User: Here is a nanobody against an acyl dehydratase from Sulfobacillus. How does the starting design sit on it?

Target: MFDRNFESFNVGDTYISSSRTIRPEDIDIFAEWSGDHYPLHTDETYAKSTRYGERILHGLGTLSISFGLIPLKAPEVIALYGLDHVRFLRPVTIGMAIHVRLVCTNLRHHEQGGIVQVHMTTEDHDGNPLMSAEITMLMRRQS

Starting nanobody: QVQLQESGGGLVQAGGSLRLSCAASGNTVNLYSYGWYRQAPGKEREFVAAILIGDITVYADSVKGRFTISRDNAKNTVYLQMNSLKPEDTAVYYCASRVWRYWGQGTQVTVSS

Structure prediction before any mutation:
């Protein structure tokens, strides 16, 4: 999706990623890296006592992995400009295969490039929505 | 298994209005987004409108201000209200869901000058 210049985008353009299966190590790495050791993610005994019944991936971990499923290409991407309306809709559990679906929702000029806005939905294999967000990217304009 | 069925197409004079419907059936519990695309003879299928999670609506520039997408979740139905129709709007209109795994059969819209 973000592997081309600003002028190549049209509102309504779509991208569907490959799938990635969530491993126990994904949770453990995110907890160590981020410092978020909340026991719902890191303590099997505590998590079993909750309504979730097992350890779940951090919401921000799902966002991070989801973004990592989107192709980015240097030097076309200048910056991640913003995130809006981020919603965590369902728990993400170990063994779940996830992928993203994107729709380009808005395009506008910016002093330093072009703004490309997309709506992202992260789904499991069966199409259950796990999270959604609006991503705003600052993209290179053709010189 | 999801089935999408469009209805409401037909012949209309330029400047007129038409309302398309798309009814979803089957395993619809996870259908949270819908889109409309159209294809005129000899042309590529083009984006018209979408309604996405959070009730975010998106329109192609060619229809903005004239077309309105809406949905009725209780009926698993999405609508496309088409106003100020032009001969250039003549096409087969397709409903889609789950960006865009599921597609309907299409409904013909013909706008006479």
């Amino acid at each position: 999706m973000f592997d081309r210049n600003f002028e190549s985008f049209n509102v309504g353009d779509t991208y569907i990623s490959s799938s990635r299966t969530i491993r126990p190590e994904d949770i453990d790495i995110f907890a160590e890296w981020s410092g978020d050791h909340y026991p719902l993610h890191t303590d099997e005994t505590y998590a079993k006592s909750t309504r979730y019944g097992e350890r779940i991936l951090h919401g921000l971990g799902t966002l991070s992995i989801s973004f990592g499923l989107i192709p980015l290409k240097a030097p076309e991407v200048i910056a991640l400009y913003g995130l809006d309306h981020v919603r965590f809709l369902r728990p993400v559990t170990i063994g779940m295969a996830i992928h993203v679906r994107l729709v380009c929702t808005n395009l506008r000029h910016h002093e330093q490039g072009g703004i490309v806005q997309v709506h992202m939905t992260t789904e499991d294999h069966d199409g259950n929505p796990l999270m959604s967000a609006e991503i705003t990217m600052l993209m290179r304009r053709q010189s | 298994q999801v089935q999408l069925q469009e209805s409401g197409g037909g012949l209309v004079q330029a400047g007129g209005s038409l309302r398309l419907s798309c009814a979803a059936s089957g395993n619809t519990v996870n259908l949270y987004s819908y889109g409309w695309y159209r294809q005129a003879p000899g042309k590529e299928r083009e984006f018209v409108a979408a309604i996405l999670i959070g009730d975010i609506t998106v329109y192609a520039d060619s229809v903005k201000g004239r077309f309105t997408i809406s949905r009725d979740n209780a009926k698993n139905t999405v609508y496309l209200q088409m106003n100020s129709l032009k001969p250039e709007d003549t096409a087969v209109y397709y409903c889609a869901s789950r960006v865009w795994r599921y597609w309907g059969q299409g409904t013909q819209v013909t706008v006479s000058s």

Model: It lies across several strands and their neighbouring loops. With each chain numbered sequentially, binder N30 and Y32 in CDR1 meet the target's G127 to P129 stretch, and Y32 also reaches T121 and E123. In CDR2, L52, I53, I56 and V58 cover a patch including target V103, T105 and H119. In CDR3, R98 and V99 make backbone hydrogen bonds to target R101. Framework F47 rests on target V11 and G12.

All structures and binding effects here are computed estimates, untested by experiment.

User: The first mutant combines L52P, I53T and W100Y. Binder L52 rests on target V103 and H119; I53 touches L89, P129 and S132, with a backbone hydrogen bond to H119; W100 grazes the surface around T14. Do these swaps compromise binding?

Model: Yes, severely, by prediction, so the starting design stays. No reliable pose emerges. Proline may distort CDR2, but the three swaps cannot be judged separately.

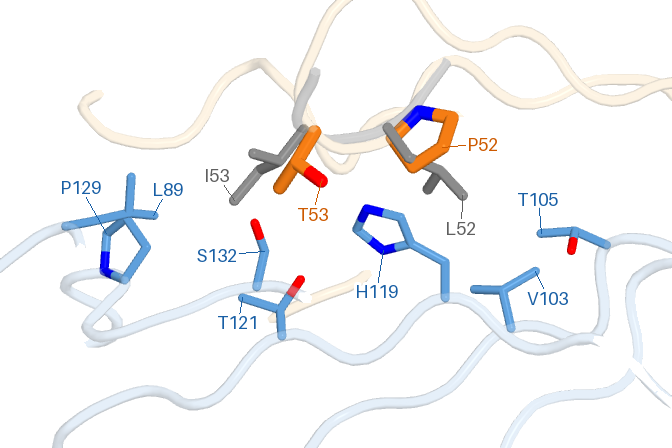
I53T and L52P laid onto the earlier pose near target V103, H119 and P129, with old side chains gray, new ones orange and target residues blue. Only one of the repeated predictions is pictured each time, with dashes for its possible hydrogen bonds; the text follows the consensus of the predictions, so the two can differ.

User: Binder I56 in CDR2 leans on target E134. Is the interaction likely to be reinforced by I56L?

Model: No, it is likely left as is, and I56 stays. Leucine touches target H119 instead, apparently an even trade between similarly sized hydrophobic side chains.

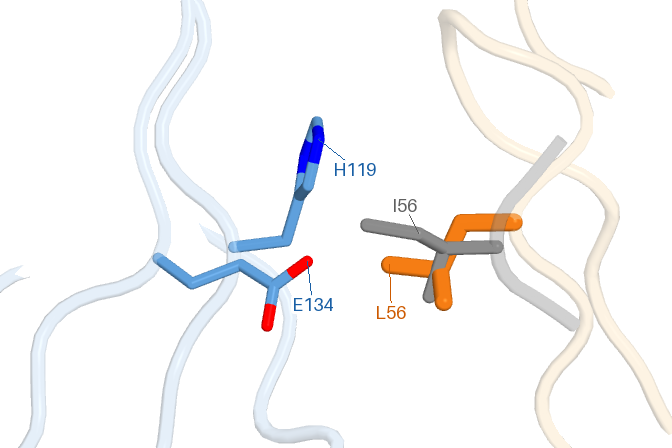
I56L beside target H119 and E134.

User: Binder S33 in CDR1 has no lasting contact with the target. Could S33N weaken the interaction?

Model: Unlikely; it should strengthen it greatly, and this becomes the best design so far. N33 hydrogen-bonds to target T121, probably because its amide reaches a hydroxyl that serine is too short to meet. That seems to outweigh binder V99 leaving target V103 and the two chains' positively charged R101 residues drawing closer.

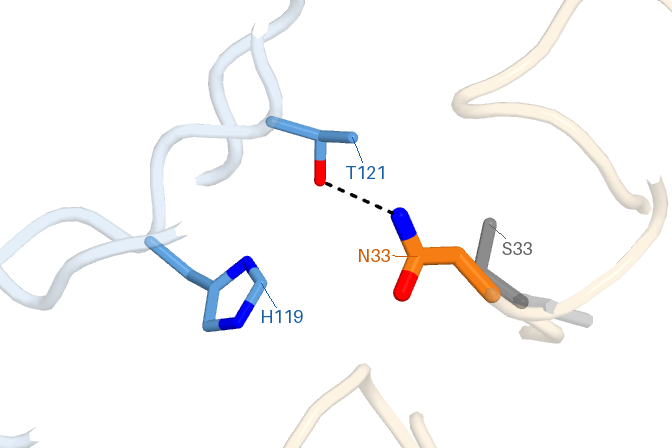
S33N with target H119 and T121.

User: Binder V99 sits against target T14 and R101, bonding to the latter through the backbone. How would you characterise the impact of V99L on the bound state?

Model: It is predicted to be strongly destabilised, so valine stays. Leucine touches target R101 and V103, but loses T14 and the backbone bond. Binder I53 also loses its bond to target H119, suggesting that the longer side chain shifts the whole nanobody.

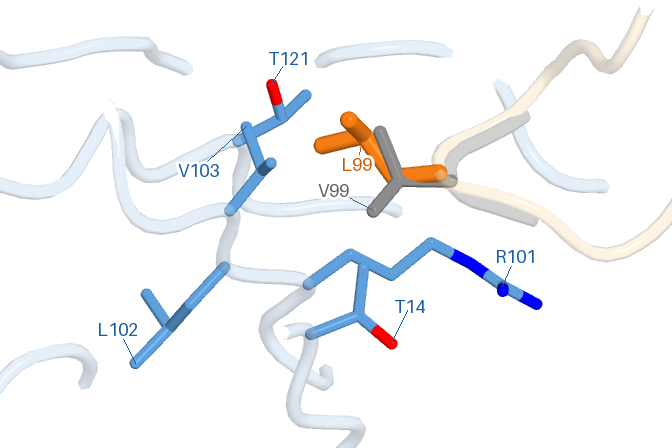
V99L among target T14, R101 and V103.

User: Back to binder I56, still against target E134. Is this binder improved by I56M?

Model: It appears not; predicted binding worsens, and the swap is dropped. Methionine keeps target E134 and adds T105, so the contacts don't explain the loss. Its flexible chain may cost more to hold still than branched isoleucine or leucine.

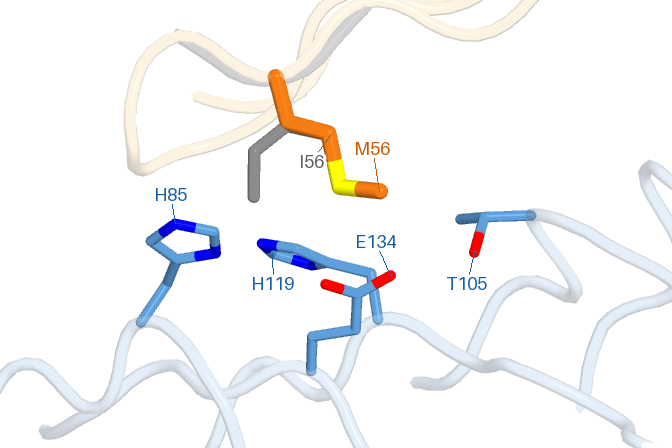
I56M near target T105 and E134.

User: Binder N33 hydrogen-bonds to target T121. Does N33T compromise binding relative to the best design so far?

Model: Yes, the predicted loss is large, and N33 is kept. Threonine finds no stable partner, while binder I53 picks up target T121 but loses its backbone bond to H119. Like serine, threonine seems too short here.

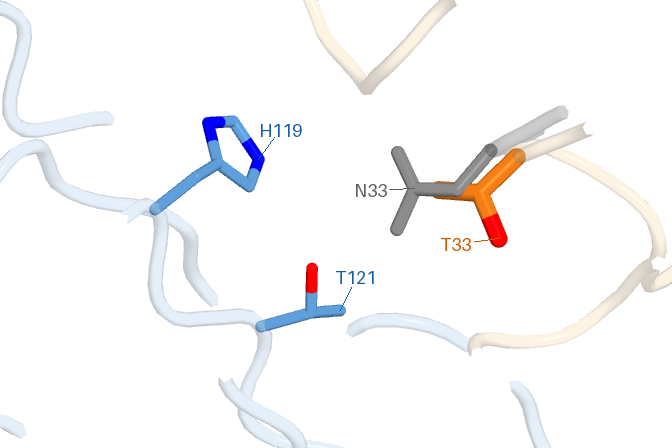
N33T with target H119 and T121.

User: Binder L52 lies on target V103 and H119. Is the interaction likely to be reinforced by L52R?

Model: No, it is likely badly undermined, so leucine remains. The mutant has no dependable pose. A long, charged side chain presumably fits poorly where leucine covers a valine and a histidine ring.

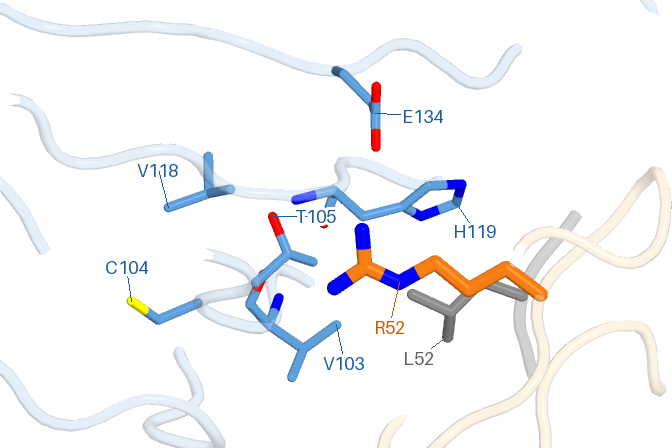
L52R laid onto the earlier pose near target V103, T105 and H119.

User: Take N30T, V99D and W100L together. Binder N30 touches target G127 and hydrogen-bonds to N128 and the D126 backbone, V99 holds T14 and R101, and W100 touches T14. Could these swaps weaken the interaction?

Model: Yes, they likely weaken it drastically, and none is kept. The nanobody cannot be placed with confidence. Burying aspartate in valine's place could be costly, though no swap is isolated.

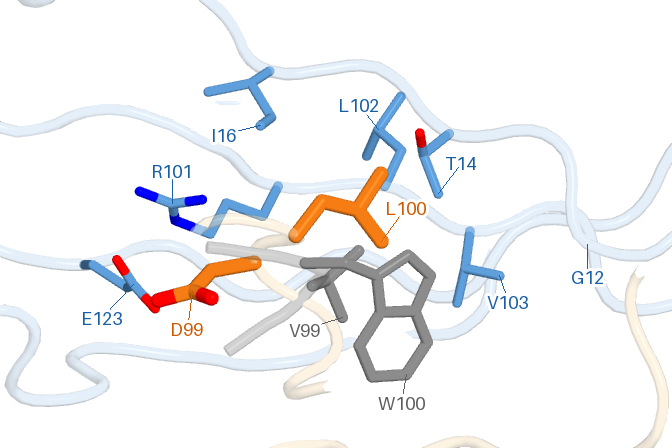
V99D and W100L laid onto the earlier pose near target T14, R101 and V103.

User: Binder V58 in CDR2 touches target T105. What is the impact of V58A on the bound state?

Model: It is predicted to be stabilised, making this the best design so far. Alanine still touches T105. Binder I56 gains target H119 and V99 regains V103, while R98 packs less against target R101 and W100 leaves T14. The smaller side chain may let CDR2 settle closer.

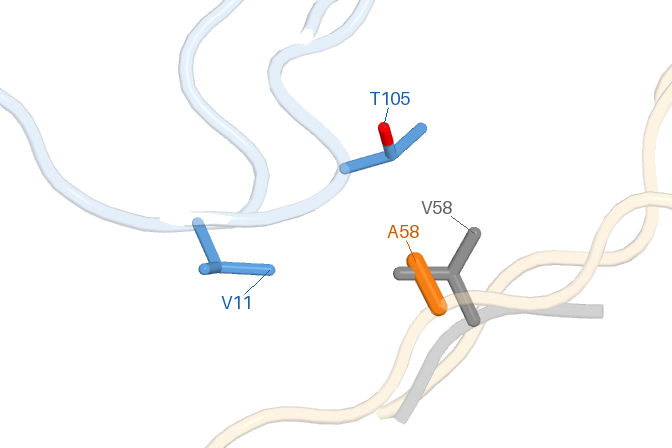
V58A with target V11 and T105.

User: Binder I53 contacts target L89, P129 and S132, and its backbone bonds to H119. Is this binder improved by I53L?

Model: It appears not; modelled binding worsens, so isoleucine stays. Leucine keeps everything except L89, and binder N30 stops packing against target G127 and N128. A new bond from binder R98 to the target's D126 backbone does not compensate. Side-chain shape seems to matter here as well as hydrophobicity.

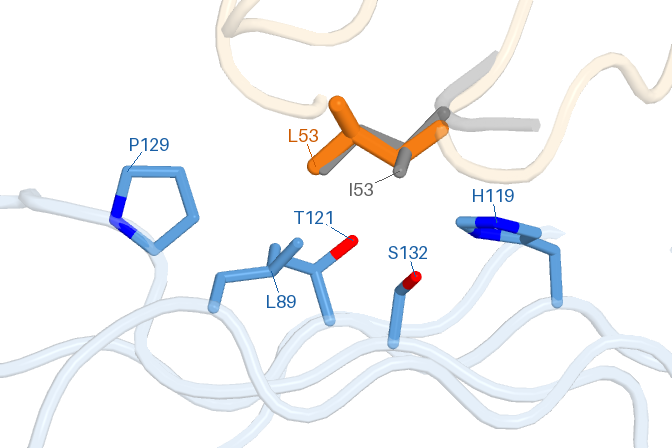
I53L among target L89, H119, P129 and S132.

User: The binder's R101, in CDR3, only brushes the target's R101. Does R101Y compromise binding?

Model: No, it is predicted to match the best design so far, which stands. Tyrosine is just as peripheral, although binder R98 settles back against target R101. In this design the position seems to contribute little.

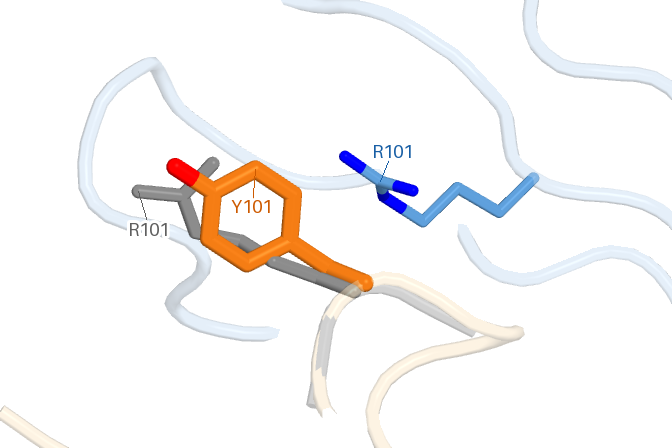
Binder R101Y beside target R101.

User: This mutant has N30R, G54P and A58R. Binder N30 rests on target G127 and N128, G54 has no regular partner, and A58 touches T105. Is the interaction likely to be reinforced?

Model: No, it is likely heavily undermined, and all three are discarded. No convincing pose is found. Arginine could crowd a spot where alanine beats valine, but the other swaps may be responsible too.

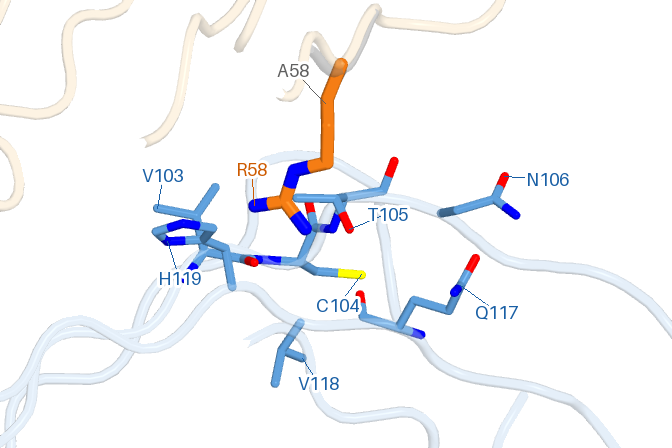
A58R laid onto the earlier pose near target T105, N106 and H119.

User: Binder G54 in CDR2 makes no consistent contact. Could G54Q weaken the interaction?

Model: Unlikely; it should stay similar, and glycine is retained. Glutamine reaches target R87, so there appears to be room, but that contact brings no clear benefit.

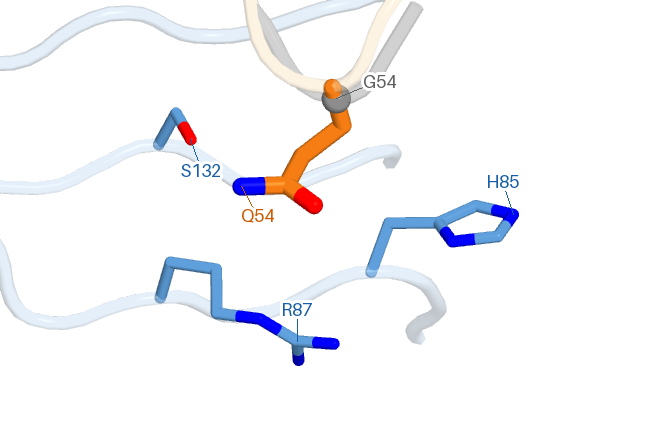
G54Q near target H85, R87 and S132.

User: Consider L31Q, Y59M and R98G. Binder L31 has no steady partner, and Y59 skims target V11. R98 forms a salt bridge with target E123 and a backbone bond to target R101, whose positive charge lies near its own. How does the bound state respond?

Model: It is predicted to be stabilised, and all three enter the best design so far. Q31 and M59 remain as uninvolved as their predecessors. G98 keeps the backbone bond, shedding both the salt bridge and the repulsion. Binder R101 now lies against target R101, and I56 leaves target E134. Less crowding among arginines might help, but no single swap can take the credit.

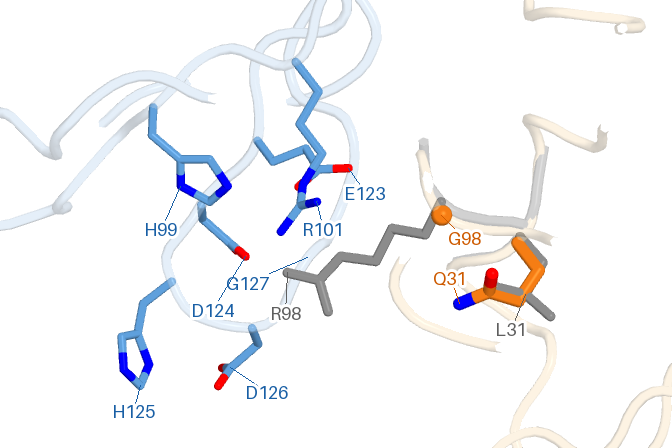
R98G and L31Q near target R101, E123 and D126.

User: Binder R101 now has a salt bridge to target E123, besides lying against the like-charged target R101. Is this binder improved by R101E?

Model: It appears not; predicted binding worsens, so arginine stays. Glutamate forms a salt bridge with target R101 but gives up E123, which may now repel it. Unlike the earlier tyrosine, it is neither neutral nor replacing an idle side chain, which could explain the difference.

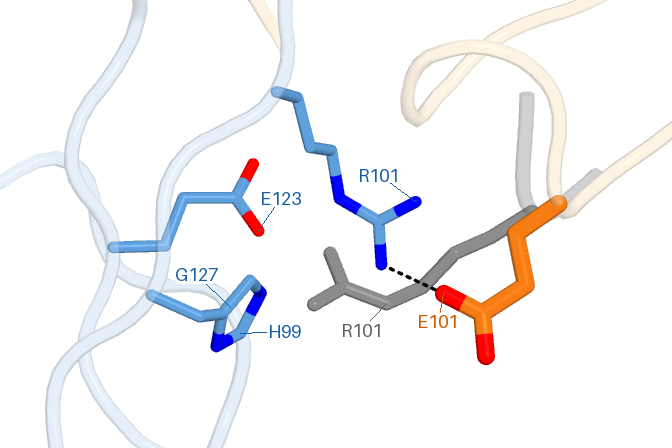
Binder R101E with target R101 and E123.

User: Binder Y32 now touches only target P129. Does Y32S compromise binding?

Model: No, the prediction is about level, and Y32 is kept. Serine makes no lasting contact, but binder N30 gains a hydrogen bond to target R90 and I56 regains E134. These may offset the missing ring.

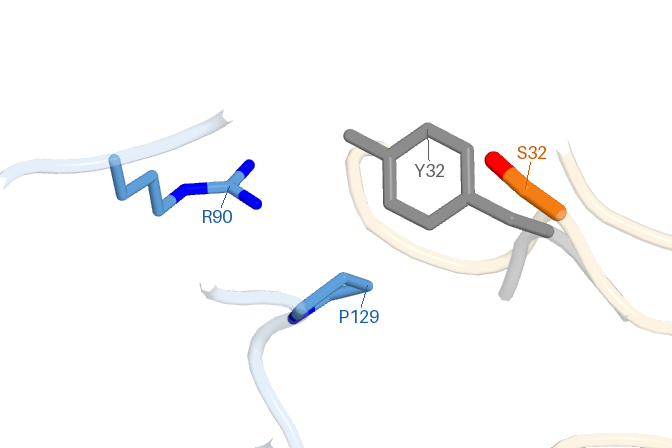
Y32S near target R90 and P129.

User: Binder I53 still has target L89, P129 and S132, plus the backbone bond to H119. Is the interaction likely to be reinforced by I53S?

Model: No, it is likely undermined, and isoleucine remains. Serine hydrogen-bonds to H119 but loses the other contacts, and binder I56 comes away from target H85 and H119. Binder N30 gains target P129 and W100 bonds to T14, yet these apparently cannot replace isoleucine's nonpolar fit.

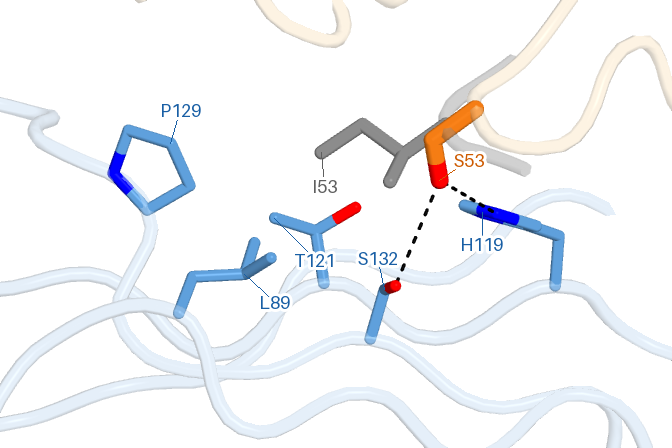
I53S among target L89, H119, P129 and S132.

User: What about Y32G, L52G and I56R? Binder Y32 touches target P129, L52 covers V103 and H119, and I56 meets H85 and H119. Could these swaps weaken the interaction?

Model: Yes, they likely weaken it sharply, so none is adopted. There is no trustworthy pose. Stripping hydrophobic cover from target H119 is a plausible cause, though the effects cannot be separated.

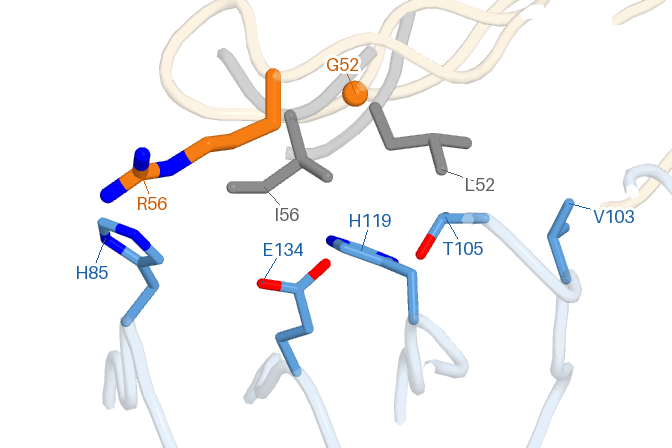
I56R and L52G laid onto the earlier pose near target H85, V103 and H119.

User: Which design comes out best overall?

Model: The one carrying L31Q, S33N, V58A, Y59M and R98G. It is predicted to bind far better than the start, with a confidently modelled interface.

Final nanobody: QVQLQESGGGLVQAGGSLRLSCAASGNTVNQYNYGWYRQAPGKEREFVAAILIGDITAMADSVKGRFTISRDNAKNTVYLQMNSLKPEDTAVYYCASGVWRYWGQGTQVTVSS

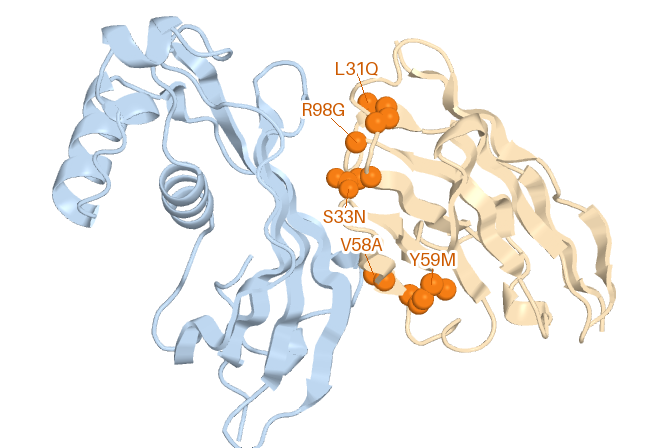
The final complex, with the target pale blue, the binder pale orange and side chains that differ from the start as orange spheres.

User: What does this target want from a binder?

Model: The predictions favor a close hydrophobic fit around target V103 and H119, held by well-placed hydrogen bonds. Binder position 33 does best with asparagine reaching target T121. Position 52 suits leucine, and 53 suits isoleucine, touching target L89, P129 and S132 while its backbone bonds to H119. Position 56 accepts isoleucine or leucine, and 58 prefers a small alanine against target T105. Valine at 99 and the backbone at 98 hold target R101. Binder N30 and F47 make contacts at the edges, though neither is varied alone.

Binder positions 32 and 54 look more forgiving. The predictions argue against short hydroxyl side chains at 33, arginine at 52, leucine or serine at 53, methionine at 56, leucine at 99, and glutamate at 101 once arginine there pairs with target E123. Here, an added contact or salt bridge is no guarantee of better predicted binding.